# Fitting a nanobody to a RelE/StbE family toxin

How can a binder cover hydrophobic side chains when charged ones lie right beside them? That is the problem at this site on a bacterial RelE/StbE family addiction module toxin, where a strand and nearby helices mix the two. Burying nonpolar surface is generally favorable, but burying a charge without a partner is costly.

Target sequence: MIWAVEFLPEAEDDFSRLDGSRQRLIAKAIEKARKNPLPSTEGGYGKPLGNHSVSALAELLKIKLKQQGLRIVYRLQRTDTRMLIIVIGVRTDGEVYKETQRRIDRHK

Starting nanobody: DVQLVESGGGLVQPGGSLRLSCAASGFRISVYTVGWFRQAPGKEREFIGAIHGLLNEIFYAISEKGRFTISRDNSKNTLYLQMNSLRPEDTAVYYCAKALESGSDDPSLYVYWGQGTLVTVSS

Predicted complex (target, then binder):
Amino acid sequence: MIWAVEFLPEAEDDFSRLDGSRQRLIAKAIEKARKNPLPSTEGGYGKPLGNHSVSALAELLKIKLKQQGLRIVYRLQRTDTRMLIIVIGVRTDGEVYKETQRRIDRHK
Amino acid sequence: DVQLVESGGGLVQPGGSLRLSCAASGFRISVYTVGWFRQAPGKEREFIGAIHGLLNEIFYAISEKGRFTISRDNSKNTLYLQMNSLRPEDTAVYYCAKALESGSDDPSLYVYWGQGTLVTVSS
């Protein structure tokens, strides 16, 4: 099963600002993850973003490209079999968490 | 709001060339599949080709014989169709369209469509 992938407008911009080599790495990571974007505890490629006790972030997952320091944050939308890409970039875990929360709040 | 606007159509003689443009707004063509279709009078809509946005990979209809070339300019958010060696049978309304999924030659996977631009090939 291959999941649909959509992007927040800010995530589209994030991707566009990357150089070509990083764009290729991100594209490959997304295409791999959409084959099984479930949390790793359910056998998927996604790792939970932050503390699970924060309910607003319960279905938020990340993929780390460790060598490049790149992160992809997405919301898992199980009913629609969809990944919503929220943030892409070179950020610390703390920065990624804050930016994810900001973008989610902006789109409520 | 997602919008696709085709341009560059017109009257051209057989053997001529024409370049069509598809200006996109409301999304980045660099991350979605966007493609070209055409519809001649009285015929079904025909797939020409598309670019897989993220992978930057172009694919053409199996029936395509190399006269048409698809390209894009991500900085202008614009998709192009270069048509060479045009024939009267190429007369059609040409559409660009955006898919939400990886995309294919299946028009049902394309969710947003432009209004089209008319190409007439006639002596």
């Amino acid at each position: 099963m291959i999941w649909a992938v959509e992007f927040l407008p800010e995530a589209e911009d994030d991707f566009s600002r990357l150089d070509g080599s990083r764009q290729r790495l991100i594209a490959k990571a997304i295409e791999k993850a959409r084959k099984n974007p479930l949390p790793s505890t359910e056998g998927g490629y996604g790792k939970p973003l932050g503390n699970h006790s924060v309910s607003a972030l319960a279905e938020l997952l990340k993929i780390k490209l460790k060598q490049q320091g790149l992160r992809i944050v997405y919301r898992l939308q199980r009913t629609d079999t969809r990944m919503l890409i929220i943030v892409i970039g070179v950020r610390t875990d703390g920065e990624v968490y804050k930016e994810t929360q900001r973008r989610i709040d902006r789109h409520k | 709001d997602v919008q696709l606007v085709e341009s560059g159509g017109g009257l051209v003689q057989p053997g001529g060339s024409l370049r069509l443009s598809c200006a996109a707004s409301g999304f980045r063509i660099s991350v979605y599949t966007v493609g070209w279709f055409r519809q001649a009078p009285g015929k079904e809509r025909e797939f020409i080709g598309a670019i897989h946005g993220l992978l930057n990979e172009i694919f053409y209809a199996i029936s395509e014989k190399g006269r048409f070339t698809i390209s894009r300019d991500n900085s202008k958010n614009t998709l192009y169709l270069q048509m060479n060696s045009l024939r009267p049978e190429d007369t059609a309304v040409y559409y660009c369209a955006k898919a939400l999924e990886s995309g294919s030659d299946d028009p049902s996977l394309y969710v947003y469509w432009g209004q089209g631009t008319l190409v007439t090939v006639s002596s």

All structures and outcomes here are computed, and none has been tested experimentally. Each round mutates the incumbent, the best design so far. Numbering runs sequentially along each chain, without an antibody scheme, and CDR1 to CDR3 are the nanobody's binding loops. Residues belong to the nanobody unless assigned to the target.

## Round 1

What does Tyr32Thr, in CDR1, do to the starting design?

Result: The modelled interaction gets much weaker. Tyr32 lies against target Glu6 and Phe7 and hydrogen-bonds to the latter's backbone, whereas the threonine variant cannot be placed reliably. Threonine keeps a hydroxyl but probably lacks the reach and surface to replace tyrosine.

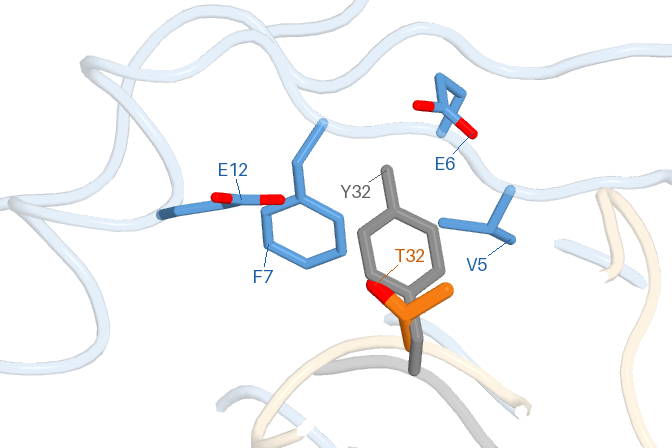
Tyr32Thr near target Val5, Glu6, Phe7 and Glu12, with the old side chain gray, the new one orange and target residues blue. Throughout, dashed lines are the polar contacts of just the one model drawn; the text goes by what most predictions agree on, which may be fewer bonds.

## Round 2

How does the CDR1 pair Ser30Asp and Tyr32Met fare?

Result: This is a much poorer predicted binder, with no dependable binding geometry. Ser30 only grazes target Phe15 and Ser16 in the incumbent. Methionine supplies neither the ring nor the hydroxyl of Tyr32, a plausible cause, although the new charge at position 30 may contribute.

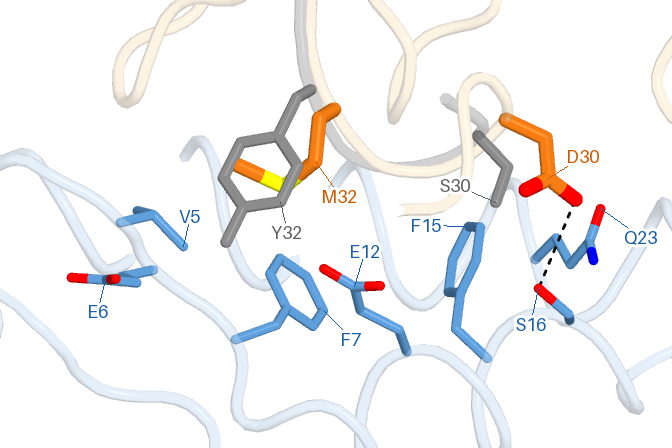
Tyr32Met and Ser30Asp, with target Glu6, Phe7, Phe15 and Ser16.

## Round 3

What follows from His52Asp in CDR2 together with Asp106Pro in CDR3?

Result: Predicted binding weakens sharply, and the pose becomes uncertain. His52 rests against target Glu31, so aspartate there could bring two negative charges together. Asp106 has no consistent target contact, but proline might reshape its loop. The two effects cannot be separated.

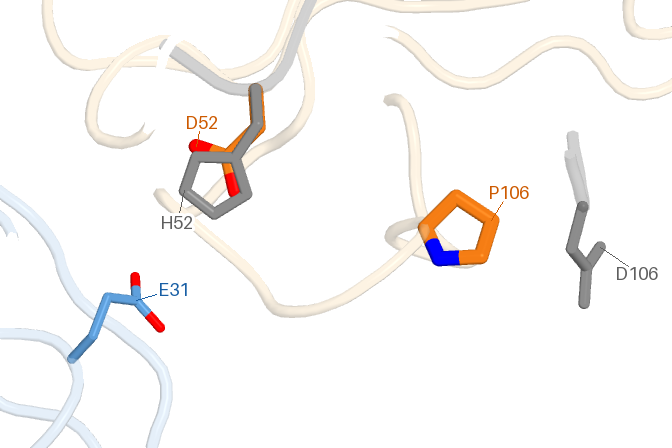
His52Asp and Asp106Pro, shown with target Glu31.

## Round 4

Do Phe27Met in CDR1 and Leu100Pro in CDR3 help or hurt?

Result: The variant is a poorer predicted binder. Phe27 merely brushes target Glu12, as Leu100 does target Val5 and Glu6, so these contacts hardly explain why the variant has no reliable pose. Proline restricts the backbone and removes its amide hydrogen, which may matter beside a target strand.

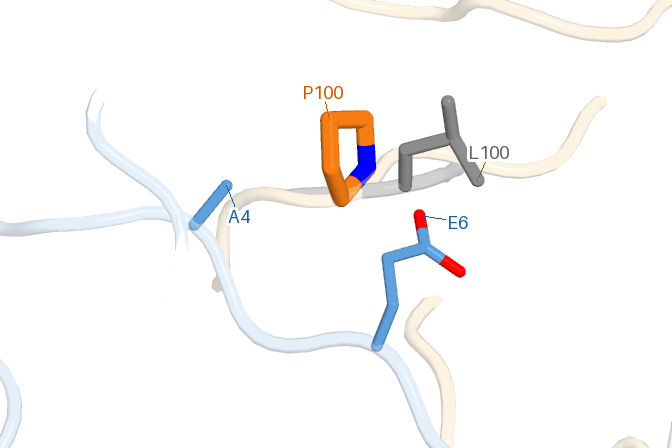
Leu100Pro beside target Ala4 and Glu6.

## Round 5

What happens when Phe27His and Tyr32Phe change two CDR1 rings?

Result: The modelled interaction becomes far weaker, with no clear docking arrangement. Phenylalanine preserves the ring at position 32 but lacks the hydroxyl, suggesting that the hydrogen bond to target Phe7 matters. Replacing Phe27, despite its marginal contact, could also unsettle the loop.

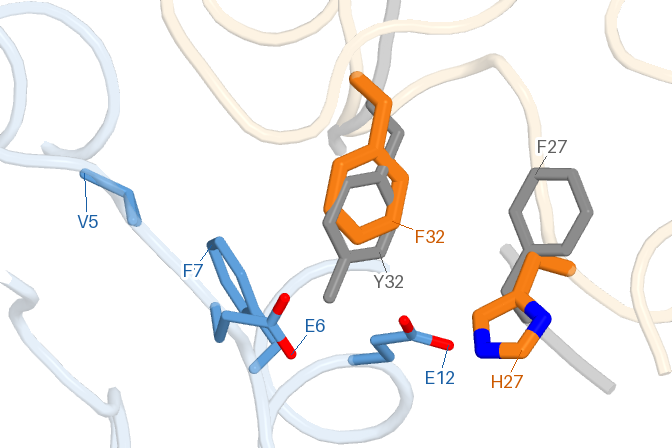
Tyr32Phe and Phe27His, with target Val5, Glu6, Phe7 and Glu12.

## Round 6

What is the effect of Ser102Trp alone, in CDR3?

Result: It makes a much poorer predicted binder. Ser102 hydrogen-bonds to target Arg34, while the tryptophan variant finds no trustworthy placement. The likely difficulty is fitting a large double ring where a small side chain meets the target's helix.

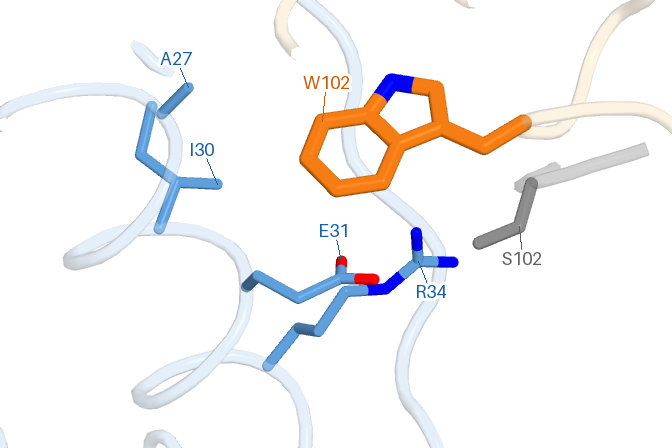
Ser102Trp near target Ala27, Ile30, Glu31 and Arg34.

## Round 7

How does the design respond to Arg28Lys and Tyr32His, both in CDR1?

Result: The modelled interaction gets weaker. Arg28 contacts target Glu12 through packing and a backbone hydrogen bond, and forms a salt bridge with target Asp13. Lysine keeps the charge, while histidine may be too short to reproduce the Tyr32 hydrogen bond. The variant's pose is too uncertain to show which contacts survive.

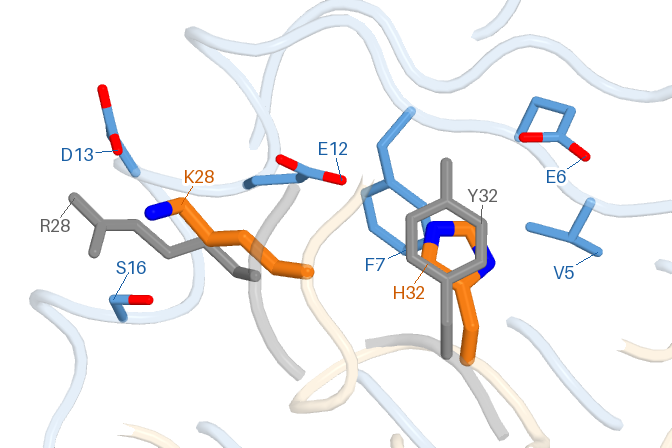
Tyr32His and Arg28Lys, with target Glu6, Phe7, Glu12 and Asp13.

## Round 8

What comes of pairing Arg28Ser in CDR1 with Glu101Tyr in CDR3?

Result: This is a much better predicted binder, and it replaces the starting design as incumbent. Ser28 gives up the salt bridge to target Asp13 but retains the packing and backbone hydrogen bond with target Glu12.

Where Glu101 scarcely reaches target Arg34, Tyr101 lies against target Val5, Phe7, Glu31 and Arg34 and hydrogen-bonds to that glutamate. A neutral ring with a polar tip suits such mixed surroundings and plausibly explains the gain, though neither mutation is tested alone.

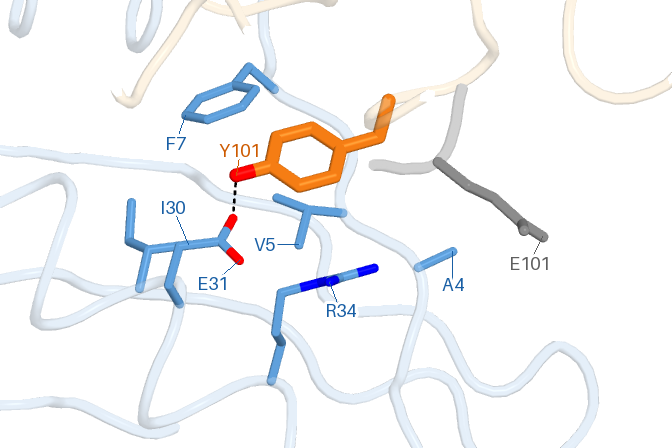
Glu101Tyr among target Val5, Phe7, Glu31 and Arg34.

## Round 9

Where do Ser30Met in CDR1 and Val111Asp in CDR3 take the new incumbent?

Result: The modelled interaction gets stronger, and both mutations are kept. Position 30 trades a hydrogen bond to target Ser16 for packing against target Phe15 and Ser16, a reasonable job for flexible, nonpolar methionine. Position 111 makes no lasting target contact before or after.

Elsewhere, His52 gains packing against target Glu31, and target Arg24 gains a backbone hydrogen bond with Leu55 and a salt bridge with Glu57. Tyr101 loses its contacts with target Val5 and Phe7 and its hydrogen bond to target Glu31. The benefit may therefore reflect a wider readjustment.

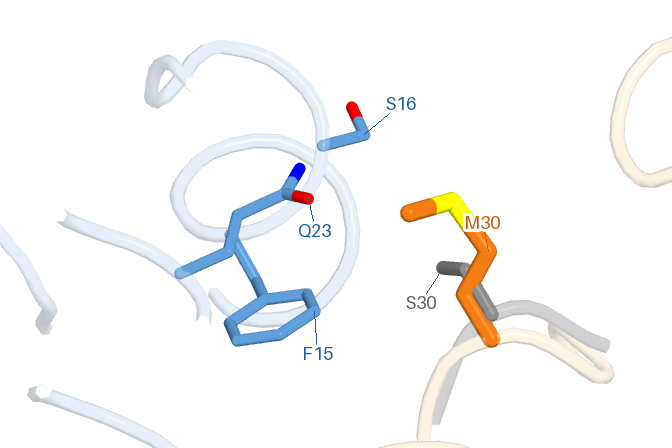
Ser30Met beside target Phe15, Ser16 and Gln23.

## Round 10

What if Leu55Tyr in CDR2 accompanies Leu100Ser in CDR3?

Result: Predicted binding is much weaker. Tyr55 keeps leucine's contacts with target Ala27 and Glu31 but loses those with target Arg24 and Lys28. By now Leu100 packs against target Ala4 and Glu6 and makes backbone hydrogen bonds with target Val5 and Arg34; serine only skims this region.

His52 also loses its packing against target Glu31, while Tyr32 gains a hydrogen bond to target Glu6. Both mutated loops appear to loosen, so either mutation could be responsible.

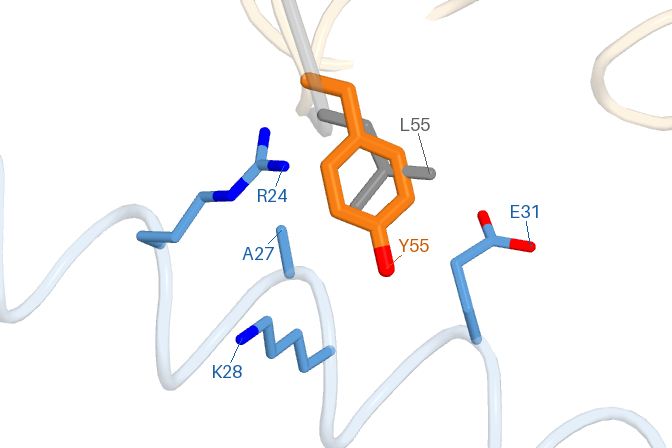
Leu55Tyr near target Arg24, Ala27, Lys28 and Glu31.

## Round 11

How do His52Ala in CDR2 and Ser102Tyr in CDR3 perform together?

Result: They give a far poorer predicted binder, without a convincing pose. His52 and Ser102 both hydrogen-bond to target Glu31 in the incumbent, and the histidine also packs against it. Alanine's side chain cannot make that bond and tyrosine may be too bulky, potentially leaving the carboxylate short of partners.

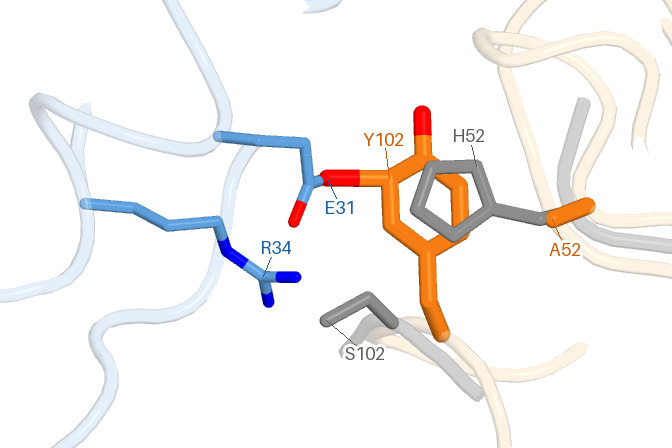
Ser102Tyr and His52Ala, with target Glu31 and Arg34.

## Round 12

What does Ser102Pro do on its own in CDR3?

Result: The modelled interaction strengthens, and Pro102 joins the incumbent. Serine's hydrogen bond to target Glu31 gives way to packing against target Ile2 and Arg34, so a hydroxyl is dispensable here. Proline's compact ring probably fits where tryptophan and tyrosine struggle, and may also steady the loop.

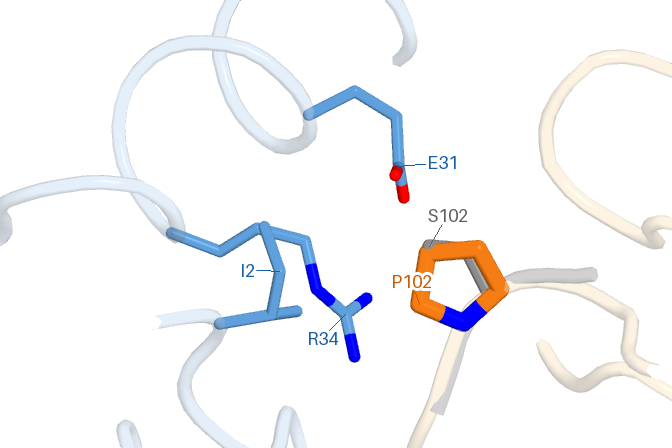
Ser102Pro near target Ile2, Glu31 and Arg34.

## Round 13

What is the outcome of Tyr32His in CDR1 plus Tyr101Leu in CDR3?

Result: The variant is a much poorer predicted binder. His32 still touches target Glu6 but loses both the packing and the hydrogen bond with target Phe7. Tyr101 now lies along target Ile2, Trp3 and Ala4, and leucine misses the tryptophan.

Leu100 also loses its backbone hydrogen bonds to target Val5 and Arg34. Lys98 gains a salt bridge with target Glu6, but Asp111 brings a like charge close to that same residue. The disturbance seems to spread beyond the mutated side chains.

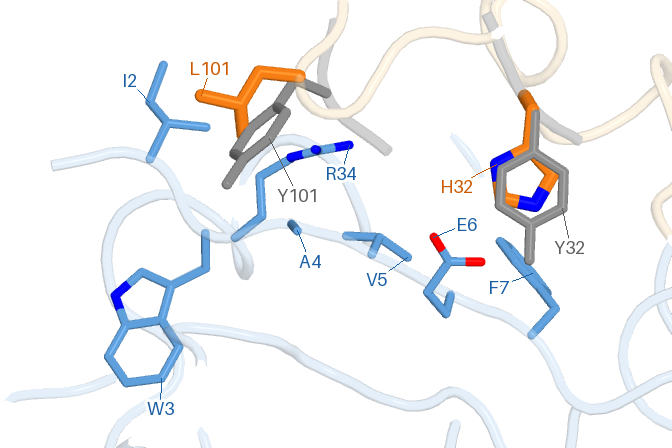
Tyr101Leu and Tyr32His, with target Ile2, Trp3, Ala4, Glu6 and Phe7.

## Round 14

What about Tyr32Phe and Tyr101Trp at the same two positions?

Result: The modelled interaction gets far weaker, and no placement is reliable. Phe32 cannot offer the hydroxyl that bonds to target Phe7, and Trp101 may fit poorly where tyrosine meets target Ile2, Trp3 and Ala4. Whichever matters more, keeping both positions aromatic is not enough.

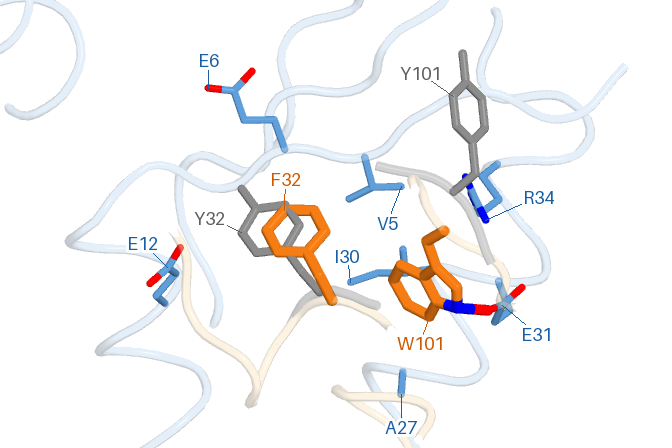
Tyr101Trp and Tyr32Phe, with target Val5, Glu6, Glu31 and Arg34.

## Round 15

How does Leu54Arg in CDR2 combine with Leu100Ile in CDR3?

Result: Predicted binding falls steeply, leaving the pose in doubt. Leu54 occupies a hydrophobic patch formed by target Phe7, Phe15, Ala27 and Ile30, where burying arginine's charge should be costly. Isoleucine branches close to the backbone and might also disturb the hydrogen bonds from position 100 to target Val5 and Arg34.

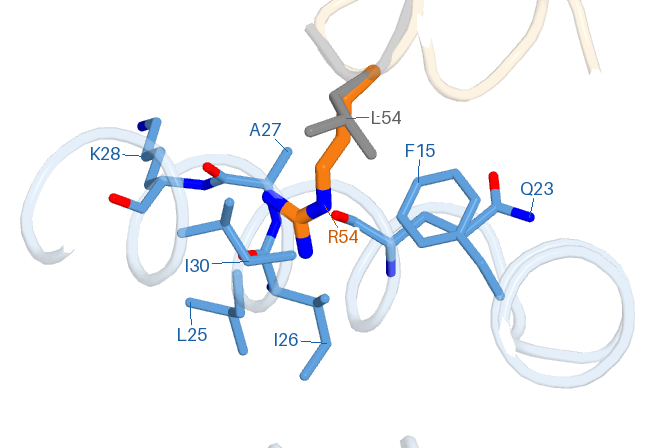
Leu54Arg, superimposed on the incumbent's pose, near target Phe15, Ala27 and Ile30.

## Round 16

What do Ser28Asp in CDR1 and Leu100Trp in CDR3 produce?

Result: They yield a much poorer predicted binder whose position on the target is unresolved. Aspartate puts a negative charge where Ser28 contacts target Glu12, inviting repulsion. Tryptophan may crowd the spot where Leu100 meets target Ala4 and pairs with the backbone of target Val5. Either could account for the loss.

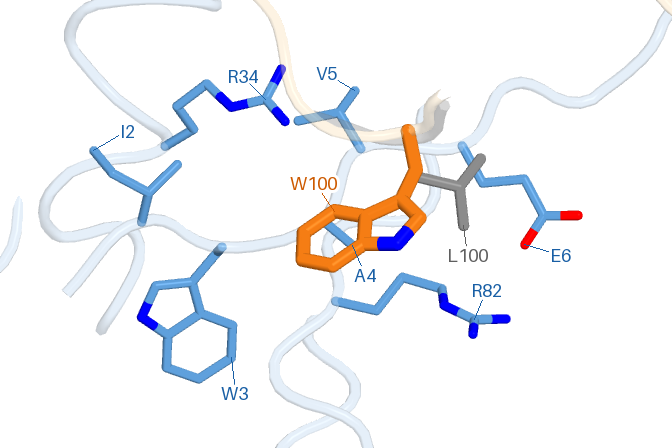
Leu100Trp, overlaid on the incumbent's pose, near target Ala4, Val5, Glu6 and Arg34.

## What this target wants from a binder

The best design is the incumbent from round 12, carrying Arg28Ser, Ser30Met, Glu101Tyr, Ser102Pro and Val111Asp. It is a much better predicted binder than the start, with a confidently modelled interface.

Final nanobody: DVQLVESGGGLVQPGGSLRLSCAASGFSIMVYTVGWFRQAPGKEREFIGAIHGLLNEIFYAISEKGRFTISRDNSKNTLYLQMNSLRPEDTAVYYCAKALYPGSDDPSLYDYWGQGTLVTVSS

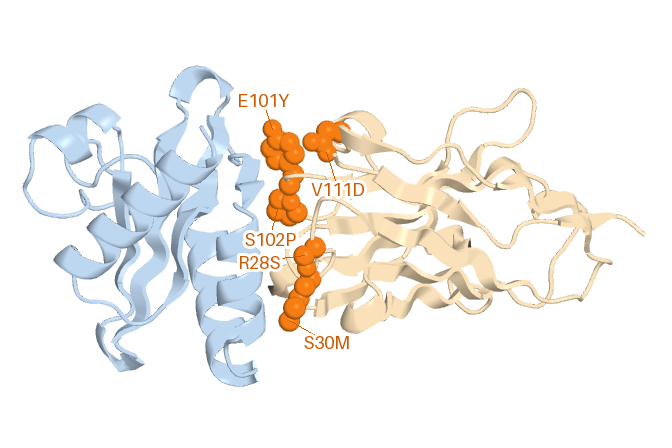
The final complex, with the target pale blue, the nanobody pale orange and side chains that differ from the start as orange spheres.

Along the target's strand, the predictions favor tyrosine at position 32, offering both a ring and a hydroxyl to target Phe7, and leucine at 100, paired backbone to backbone with target Val5. Tyr101 and compact Pro102 extend the contact to target Ile2.

Around target Phe7 and Phe15, they favor nonpolar side chains: Met30, Leu54 and Val31, though the last is never varied. Nearer the charged residues, His52 provides a hydrogen-bonding partner for target Glu31, Leu55 covers target Ala27, and small, neutral Ser28 suffices beside target Glu12.

The clearest changes to avoid are shortening Tyr32 to threonine and putting tryptophan at 102. With less certainty, because the mutations come in pairs, the predictions also disfavor other replacements of Tyr32, replacements of Leu100 or Tyr101, tyrosine at 55 or 102, a positive charge at 54, and acidic side chains facing target Glu12 or Glu31.